An exposed strand edge offers backbone groups in need of hydrogen bonds, while the nonpolar side chains around it favor burial away from water. A binder must meet both demands at this site on estradiol 17-beta-dehydrogenase 8 from an unclassified Arthrobacter. The starting design, an 86-residue minibinder, pairs its first strand with that edge and lays its second helix alongside. Every structure and binding effect described here is a computational prediction rather than a measurement.

Target sequence: MLGPTPGIMETTTEEFDSILRINASATFTMVRETAKSMLESGTAGAIVVLSSVAAKEARLNYLPYNASKLAVLHIMWSFAELLGPNGISVNAIAPGPVNTPMWAQFAKDSGPGAAANRAKRAAQLPMRRFAEPDEVARAILFLADPDNRYITGVSLDVAGGAHLGIGT

Starting binder: SVEELLEELEEYAEEVDDDDEDIDAVIIFAADDEEEKEMAFAIAPEIIKLYKERNKKDDGNPRRGLIEIEDEDGVLRILIRRNDRN

Predicted structure:
């Protein structure tokens, strides 16, 4: 959601629970069912989940999201340990901002002020731009590649340095 | 749209013989809002494009792969299968 988010003290328990259910519980369920299927078939392979750079940073106005993405990392670590003996790697991609059609349309529809805000956000990144979708896809396929299965239990940032804290 | 993306991906999957395929990778996107769903739908076609480019045979023809996409309660799952034993 692109609109304003409530601060920590305005976040309701219902909102918090809802986001954790969607991000954390659903990820656990899908990873568990995927793992179950792979173990039943005797299949080695790779599992890649989506986290966020927000999982590892405190941000005052995104707590339910940030907490849920940190839970995703712990789920990933646990399954990486469990499934390693079966030749199954489990990793996470942690994107920062990504240039999507919704971001482009939002900037266009909201006029010059919205475009300036997007440019301001991009200027605060070490790379001075949002990632393109193919840059994230490239990292996902690197982790999914059978030649790279020794890489397991890691979160790979694809964020242009967003997590480094410059420009707060 | 999701439906258009799924139709495109199913055409790719129809090039695959299911009998002897192993799962190579599963990519799981849990998306709690429209922004994250949009991100997942922007990334998924790029995964397919890059997968096809990297799995071409020496004569430039693509290797077969099965890609399944599921959207259930905000979770998008992309399943990649390969015929090769690698």

Each round alters the working design, the best so far. Changes are always to the binder, and target residues are marked as such.

Problem 1. Binder A25 touches target A144, E34 target M102, E46 target P133 and D134, and R54 target L141. How is predicted binding affected by A25L, E34R, E46M and R54E?

Solution. Negatively. L25 and M46 keep their partners, but R34 only grazes target M102 and E54 has no lasting contact. Those losses may explain the decline.

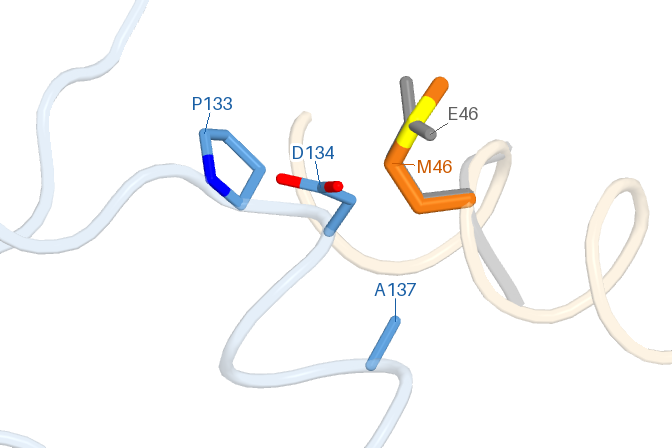
E46M near target P133, D134 and A137, with the old side chain gray, the new one orange and target residues blue. Here and below, any dashes link polar atoms that lie close in one sampled model; only those that persist from model to model count as bonds in the text.

Problem 2. In the second helix, E46 meets target P133 and D134, and I47 meets target A137, I140 and L141. Are E46V and I47W likely to strengthen binding?

Solution. No, they probably weaken it. V46 touches target D134 and A137, and W47 keeps its partners, but binder L50 loses its packing. The bulky tryptophan may prop the helix away.

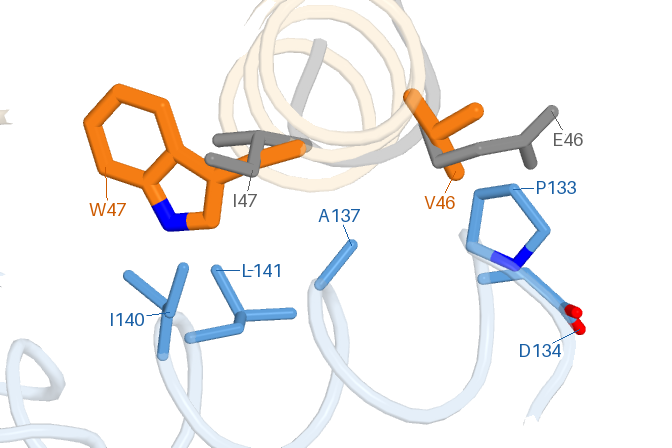
I47W and E46V near target P133, D134, A137, I140 and L141.

Problem 3. Helix residue I43 rests on target P133, V136 and A137, while Y51 brushes target L141. Should I43R with Y51H be avoided?

Solution. Yes, predicted binding drops sharply, and no reliable complex emerges. Placing arginine's charge against a nonpolar patch is the likely cost.

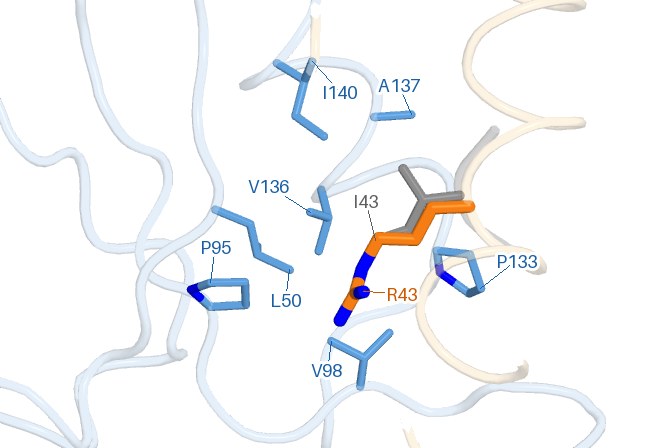
I43R near target P133, V136, A137 and I140.

Problem 4. Strand residue D24 pairs its backbone with target A46 and forms a salt bridge with target R149. E38 lies on target T100 and M102. Is the D24E, E38D variant a poorer binder than the working design?

Solution. No, it is predicted to be about equivalent, and is not adopted. E24 keeps the pairing but trades the salt bridge for contact with target P146. D38 adds hydrogen bonds to target T100 and the M102 backbone, perhaps compensating.

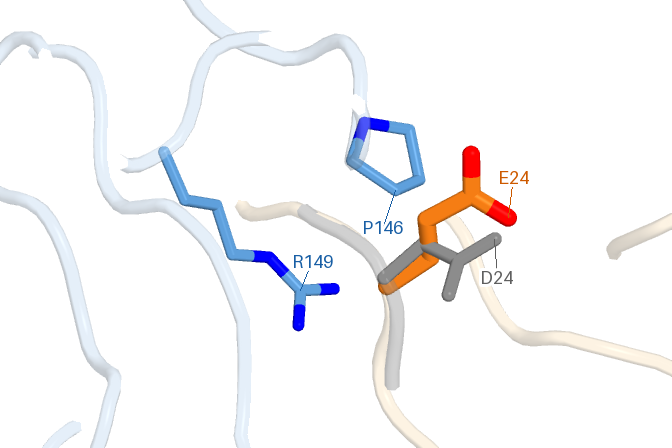
D24E near target P146 and R149.

Problem 5. A25 touches target A144, and R77 lies on target M30 while hydrogen-bonding to target T34. E70 and I80 graze target M30 and L141, respectively. Describe how the A25L, E70K, R77Q, I80M variant binds compared with the working design.

Solution. It is predicted to bind about as well, so the starting design stays. L25 also reaches target A46, Q77 keeps only the hydrogen bond, and K70 and M80 make no stable contact. Small gains and losses may cancel.

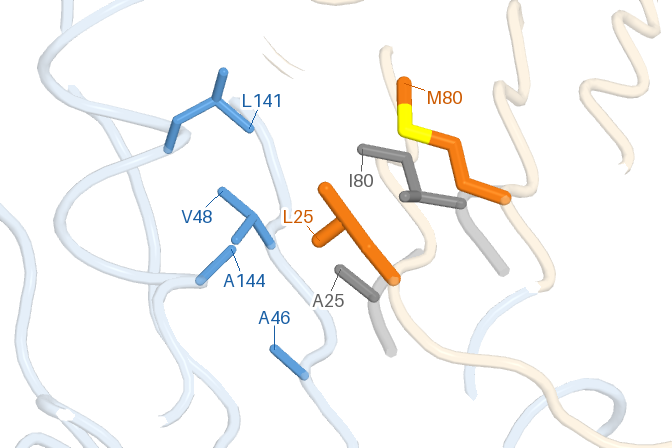
A25L and I80M near target A46, V48, L141 and A144.

Problem 6. V26 touches target T34 and pairs with the backbone of target A46 and V48. F29 lies on target L50 and I140, E34 on target M102, and E38 on target T100 and M102. Determine whether binding rises after V26L, F29T, E34A and E38V.

Solution. No, it falls in the prediction. V38 keeps its partners and A34 loosens. T29 turns toward target N23, T27 and K69, while L26 loses its backbone bonds and meets target V48 and I140. The strand seems to have slipped out of alignment.

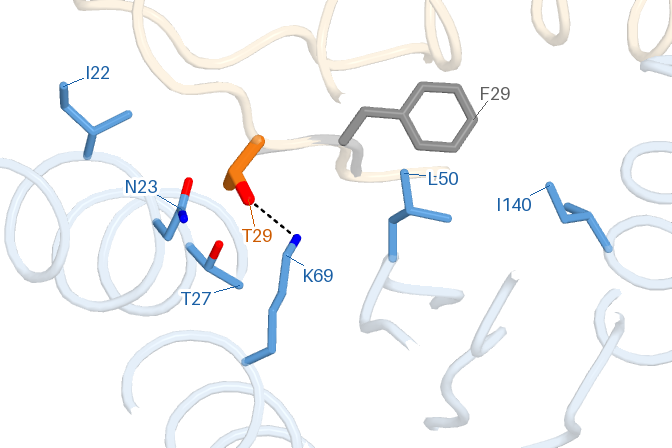
F29T near target N23, T27, L50, K69 and I140.

Problem 7. F29 sits against target L50 and I140, and third-strand R77 against target M30 and T34. How is predicted binding affected by F29M and R77L?

Solution. Positively, and both changes enter the working design. M29 keeps only target L50, L77 has no persistent contact, and binder A25 gains target A46. Flexible methionine may let the strand settle, but the contacts do not explain the gain.

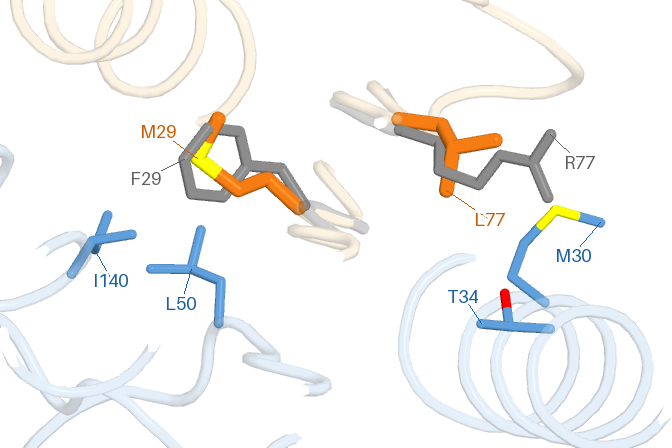
F29M and R77L near target M30, T34, L50 and I140.

Problem 8. Strand residue I28 touches target M30, V31 and V49. E35 hydrogen-bonds to target W103, E36 engages target Y65 and K69, and R54 skims target L141 and F142. Are I28V, E35L, E36D and R54M likely to strengthen binding?

Solution. No, they probably weaken it. L35 rests on target L2 and W103, and M54 stays peripheral. V28 trades target V31 for T27, and D36 loses the salt bridge to target K69. These two shortened side chains are plausible causes.

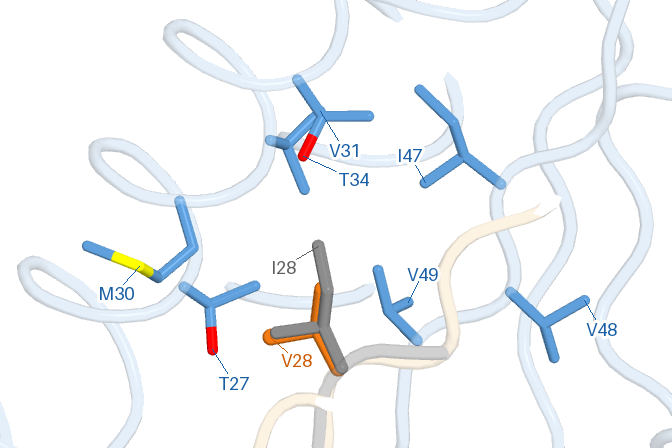
I28V near target T27, M30, V31 and V49.

Problem 9. On the strand, I23 touches target M38, and A30 touches target N23 while its backbone bonds to target K69. On the helix, E35 bonds to target W103 and A42 touches target P133. Should I23D, A30P, E35F and A42L be avoided?

Solution. No, together they boost predicted binding, and all are carried forward. D23 forms a salt bridge with target R149, and P30 fits against target N23 and L50. F35 nestles among target M102, W103 and F106, while L42 adds target T100. Extra nonpolar burial and the charge pair probably help, though no change is tested alone.

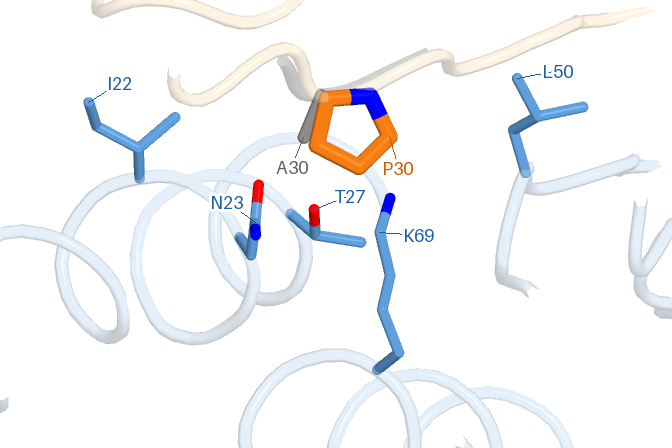
A30P near target N23, L50 and K69.

Problem 10. P30 lies on target N23 and L50, and E38 now hydrogen-bonds to target T100 and the M102 backbone. Is the P30A, E38I variant a poorer binder than the working design?

Solution. Yes, far poorer in the prediction. A30 regains its bond to target K69 but loses target L50. I38 still touches target M102 but has no polar group to make glutamate's bonds. Either loss could be responsible.

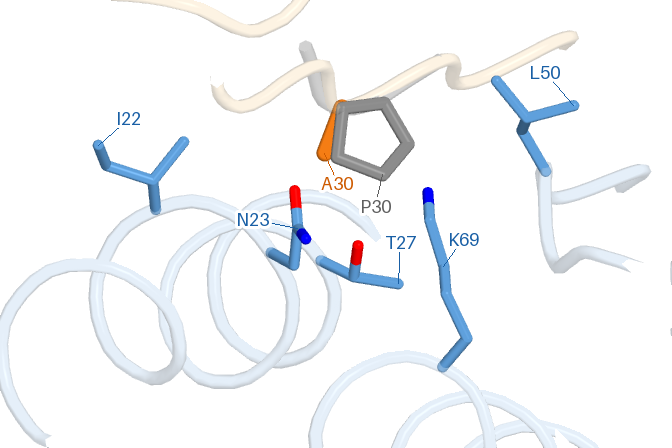
P30A near target N23, L50 and K69.

Problem 11. P30 meets target N23 and L50, E36 target Y65 and K69, E46 target D134, and I47 target A137, I140 and L141. Describe how the P30E, E36T, E46F, I47R variant binds compared with the working design.

Solution. It is predicted to bind far more weakly, with no dependable placement on the target. Threonine cannot keep the salt bridge to target K69, and the new charges at 30 and 47 probably disrupt packing.

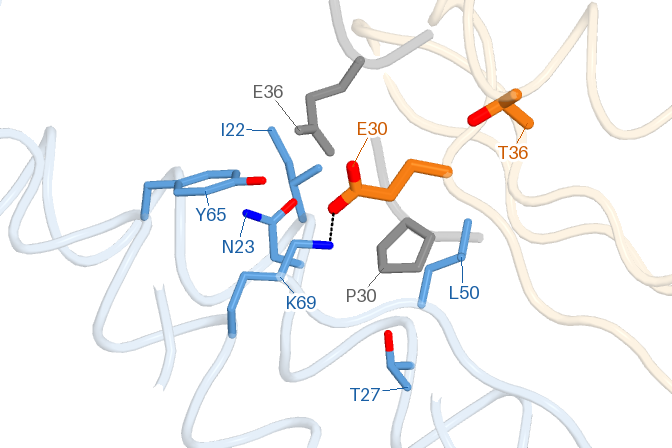
P30E and E36T near target N23, L50, Y65 and K69.

Problem 12. V26 pairs with target A46 and V48, I27 touches target I140, and P30 touches target N23 and L50. Loop residue D32 lies on target I19, N23 and Y65. Determine whether binding rises after V26I, I27Y, P30Q and D32I.

Solution. No, predicted binding falls steeply. Y27 takes over the backbone bonds of position 26, and I26 moves to target A144. Q30 keeps only target L50, and I32 is nearly detached. The strand appears to shift by one residue, swapping which side chains face each surface.

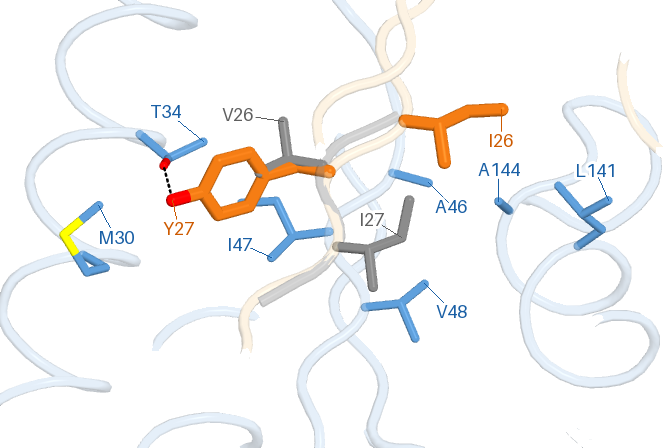
I27Y and V26I near target T34, A46, I47, V48 and A144.

Problem 13. D24 touches target T43 and pairs with target A44 and A46, while I47 covers target A137, I140 and L141. E72 and G74 brush target M30 and I22, respectively. How is predicted binding affected by D24I, I47Q, E72F and G74W?

Solution. Very negatively, leaving no trustworthy bound structure. Polar glutamine probably suits the nonpolar patch poorly, and replacing a loop glycine with tryptophan may strain the binder.

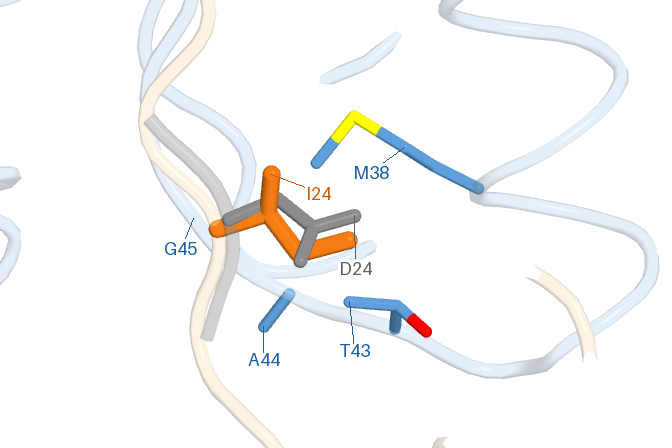
D24I near target M38, T43, A44 and G45.

Problem 14. I28 rests on target M30, V31 and V49, and E38 hydrogen-bonds to target T100 and M102. Are I28F and E38T likely to strengthen binding?

Solution. No, they probably weaken it greatly. F28 additionally touches target T34 and I47, but the shorter T38 loses the hydrogen bonds. The ring may crowd its site, or the missing bonds may outweigh the added packing.

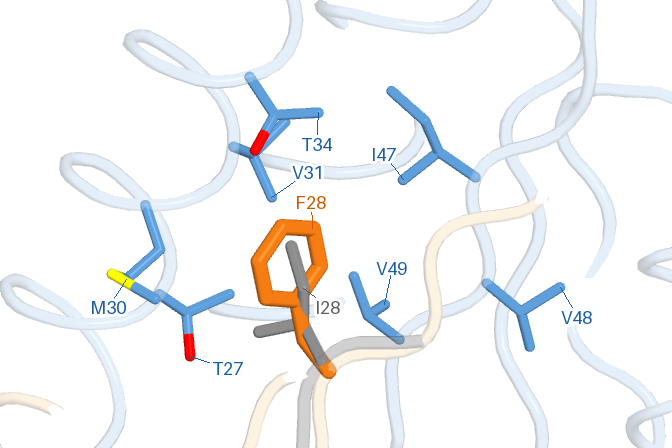
I28F near target M30, V31, T34, I47 and V49.

Problem 15. D23 forms a salt bridge with target R149, and binder L50 lies on target A137, R138 and L141. Should D23S with L50F be avoided?

Solution. Yes, predicted binding drops. F50 adds target D134, but S23 loses the salt bridge, and neighboring D24 releases target T43 and A44. The charge pair may anchor this end of the strand.

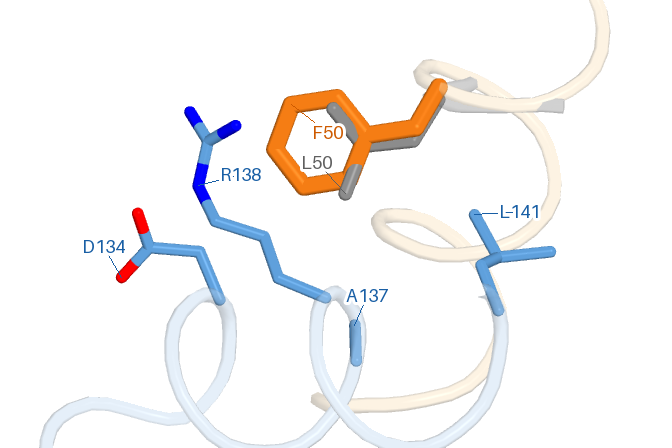
L50F near target D134, A137, R138 and L141.

Problem 16. I28 meets target M30, V31 and V49, and E34 grazes target M102. F35 meets target M102, W103 and F106, and I47 target A137, I140 and L141. Is the I28V, E34T, F35W, I47L variant a poorer binder than the working design?

Solution. Yes, it is expected to be much poorer. T34 settles on target M102 and L47 keeps its partners, but W35 exchanges target F106 for M1 and L2. V28 retains only its backbone bonds, suggesting that valine underfills this spot.

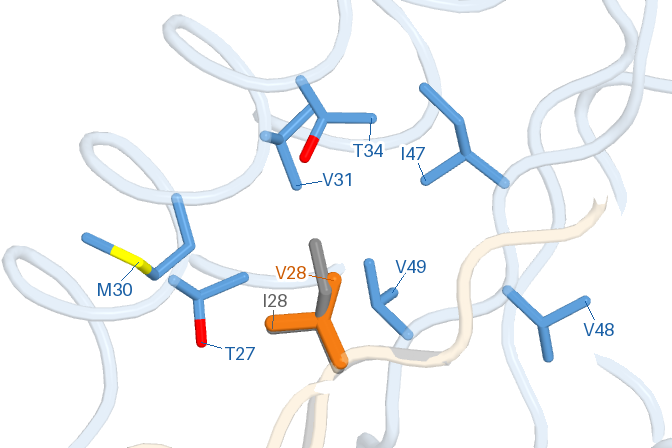
I28V near target M30, V31, V48 and V49.

Problem 17. D22 skims target T43 and A44, and P30 touches target N23 and L50. I47 covers target A137, I140 and L141, and L77 now touches target M30. Describe how the D22E, P30K, I47V, L77V variant binds compared with the working design.

Solution. It is predicted to bind more weakly. E22, V47 and V77 keep their partners, while K30 hydrogen-bonds to target N23 and leaves target L50 for A26. Losing proline's fit, or some bulk at 47, may be the cost.

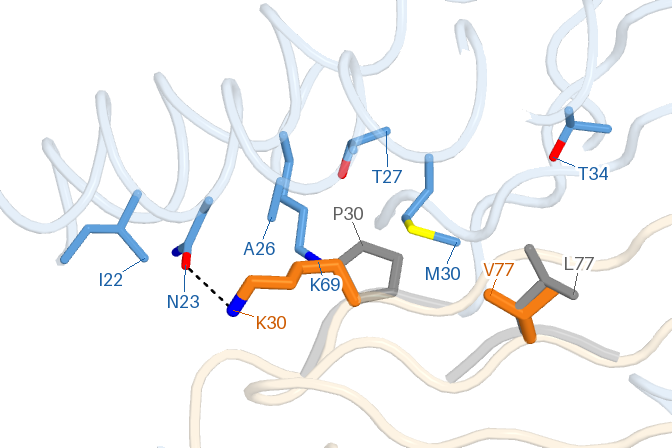
P30K and L77V near target N23, A26, M30 and T34.

The best design overall comes from round 9. It carries I23D, F29M, A30P, E35F, A42L and R77L, and is predicted to bind far better than the start.

Final binder: SVEELLEELEEYAEEVDDDDEDDDAVIIMPADDEFEKEMAFLIAPEIIKLYKERNKKDDGNPRRGLIEIEDEDGVLLILIRRNDRN

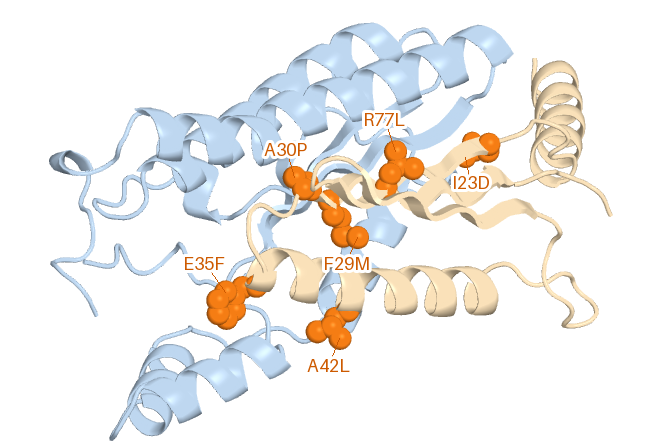
The final complex, with the target pale blue, the binder pale orange and side chains that differ from the start as orange spheres.

The predictions favor a binder strand whose D24, V26 and I28 pair with the target backbone from A44 to L50. Isoleucine at 28 suits target M30, V31 and V49, while methionine at 29 and proline at 30 meet target L50. Along the helix, they favor phenylalanine at 35 against target M102, W103 and F106, and aliphatic side chains at 42, 43, 47 and 50 over the target surface from P133 to L141. Acidic side chains fit at 23 for target R149, at 36 for target Y65 and K69, and at 38 for target T100 and M102.

The predictions disfavor charged or polar residues at 43 and 47, smaller or bulkier ones at 28, replacement of P30, removal of those acidic groups, and anything that shifts the strand pairing. Because every round combines changes, each preference for a single position remains an inference.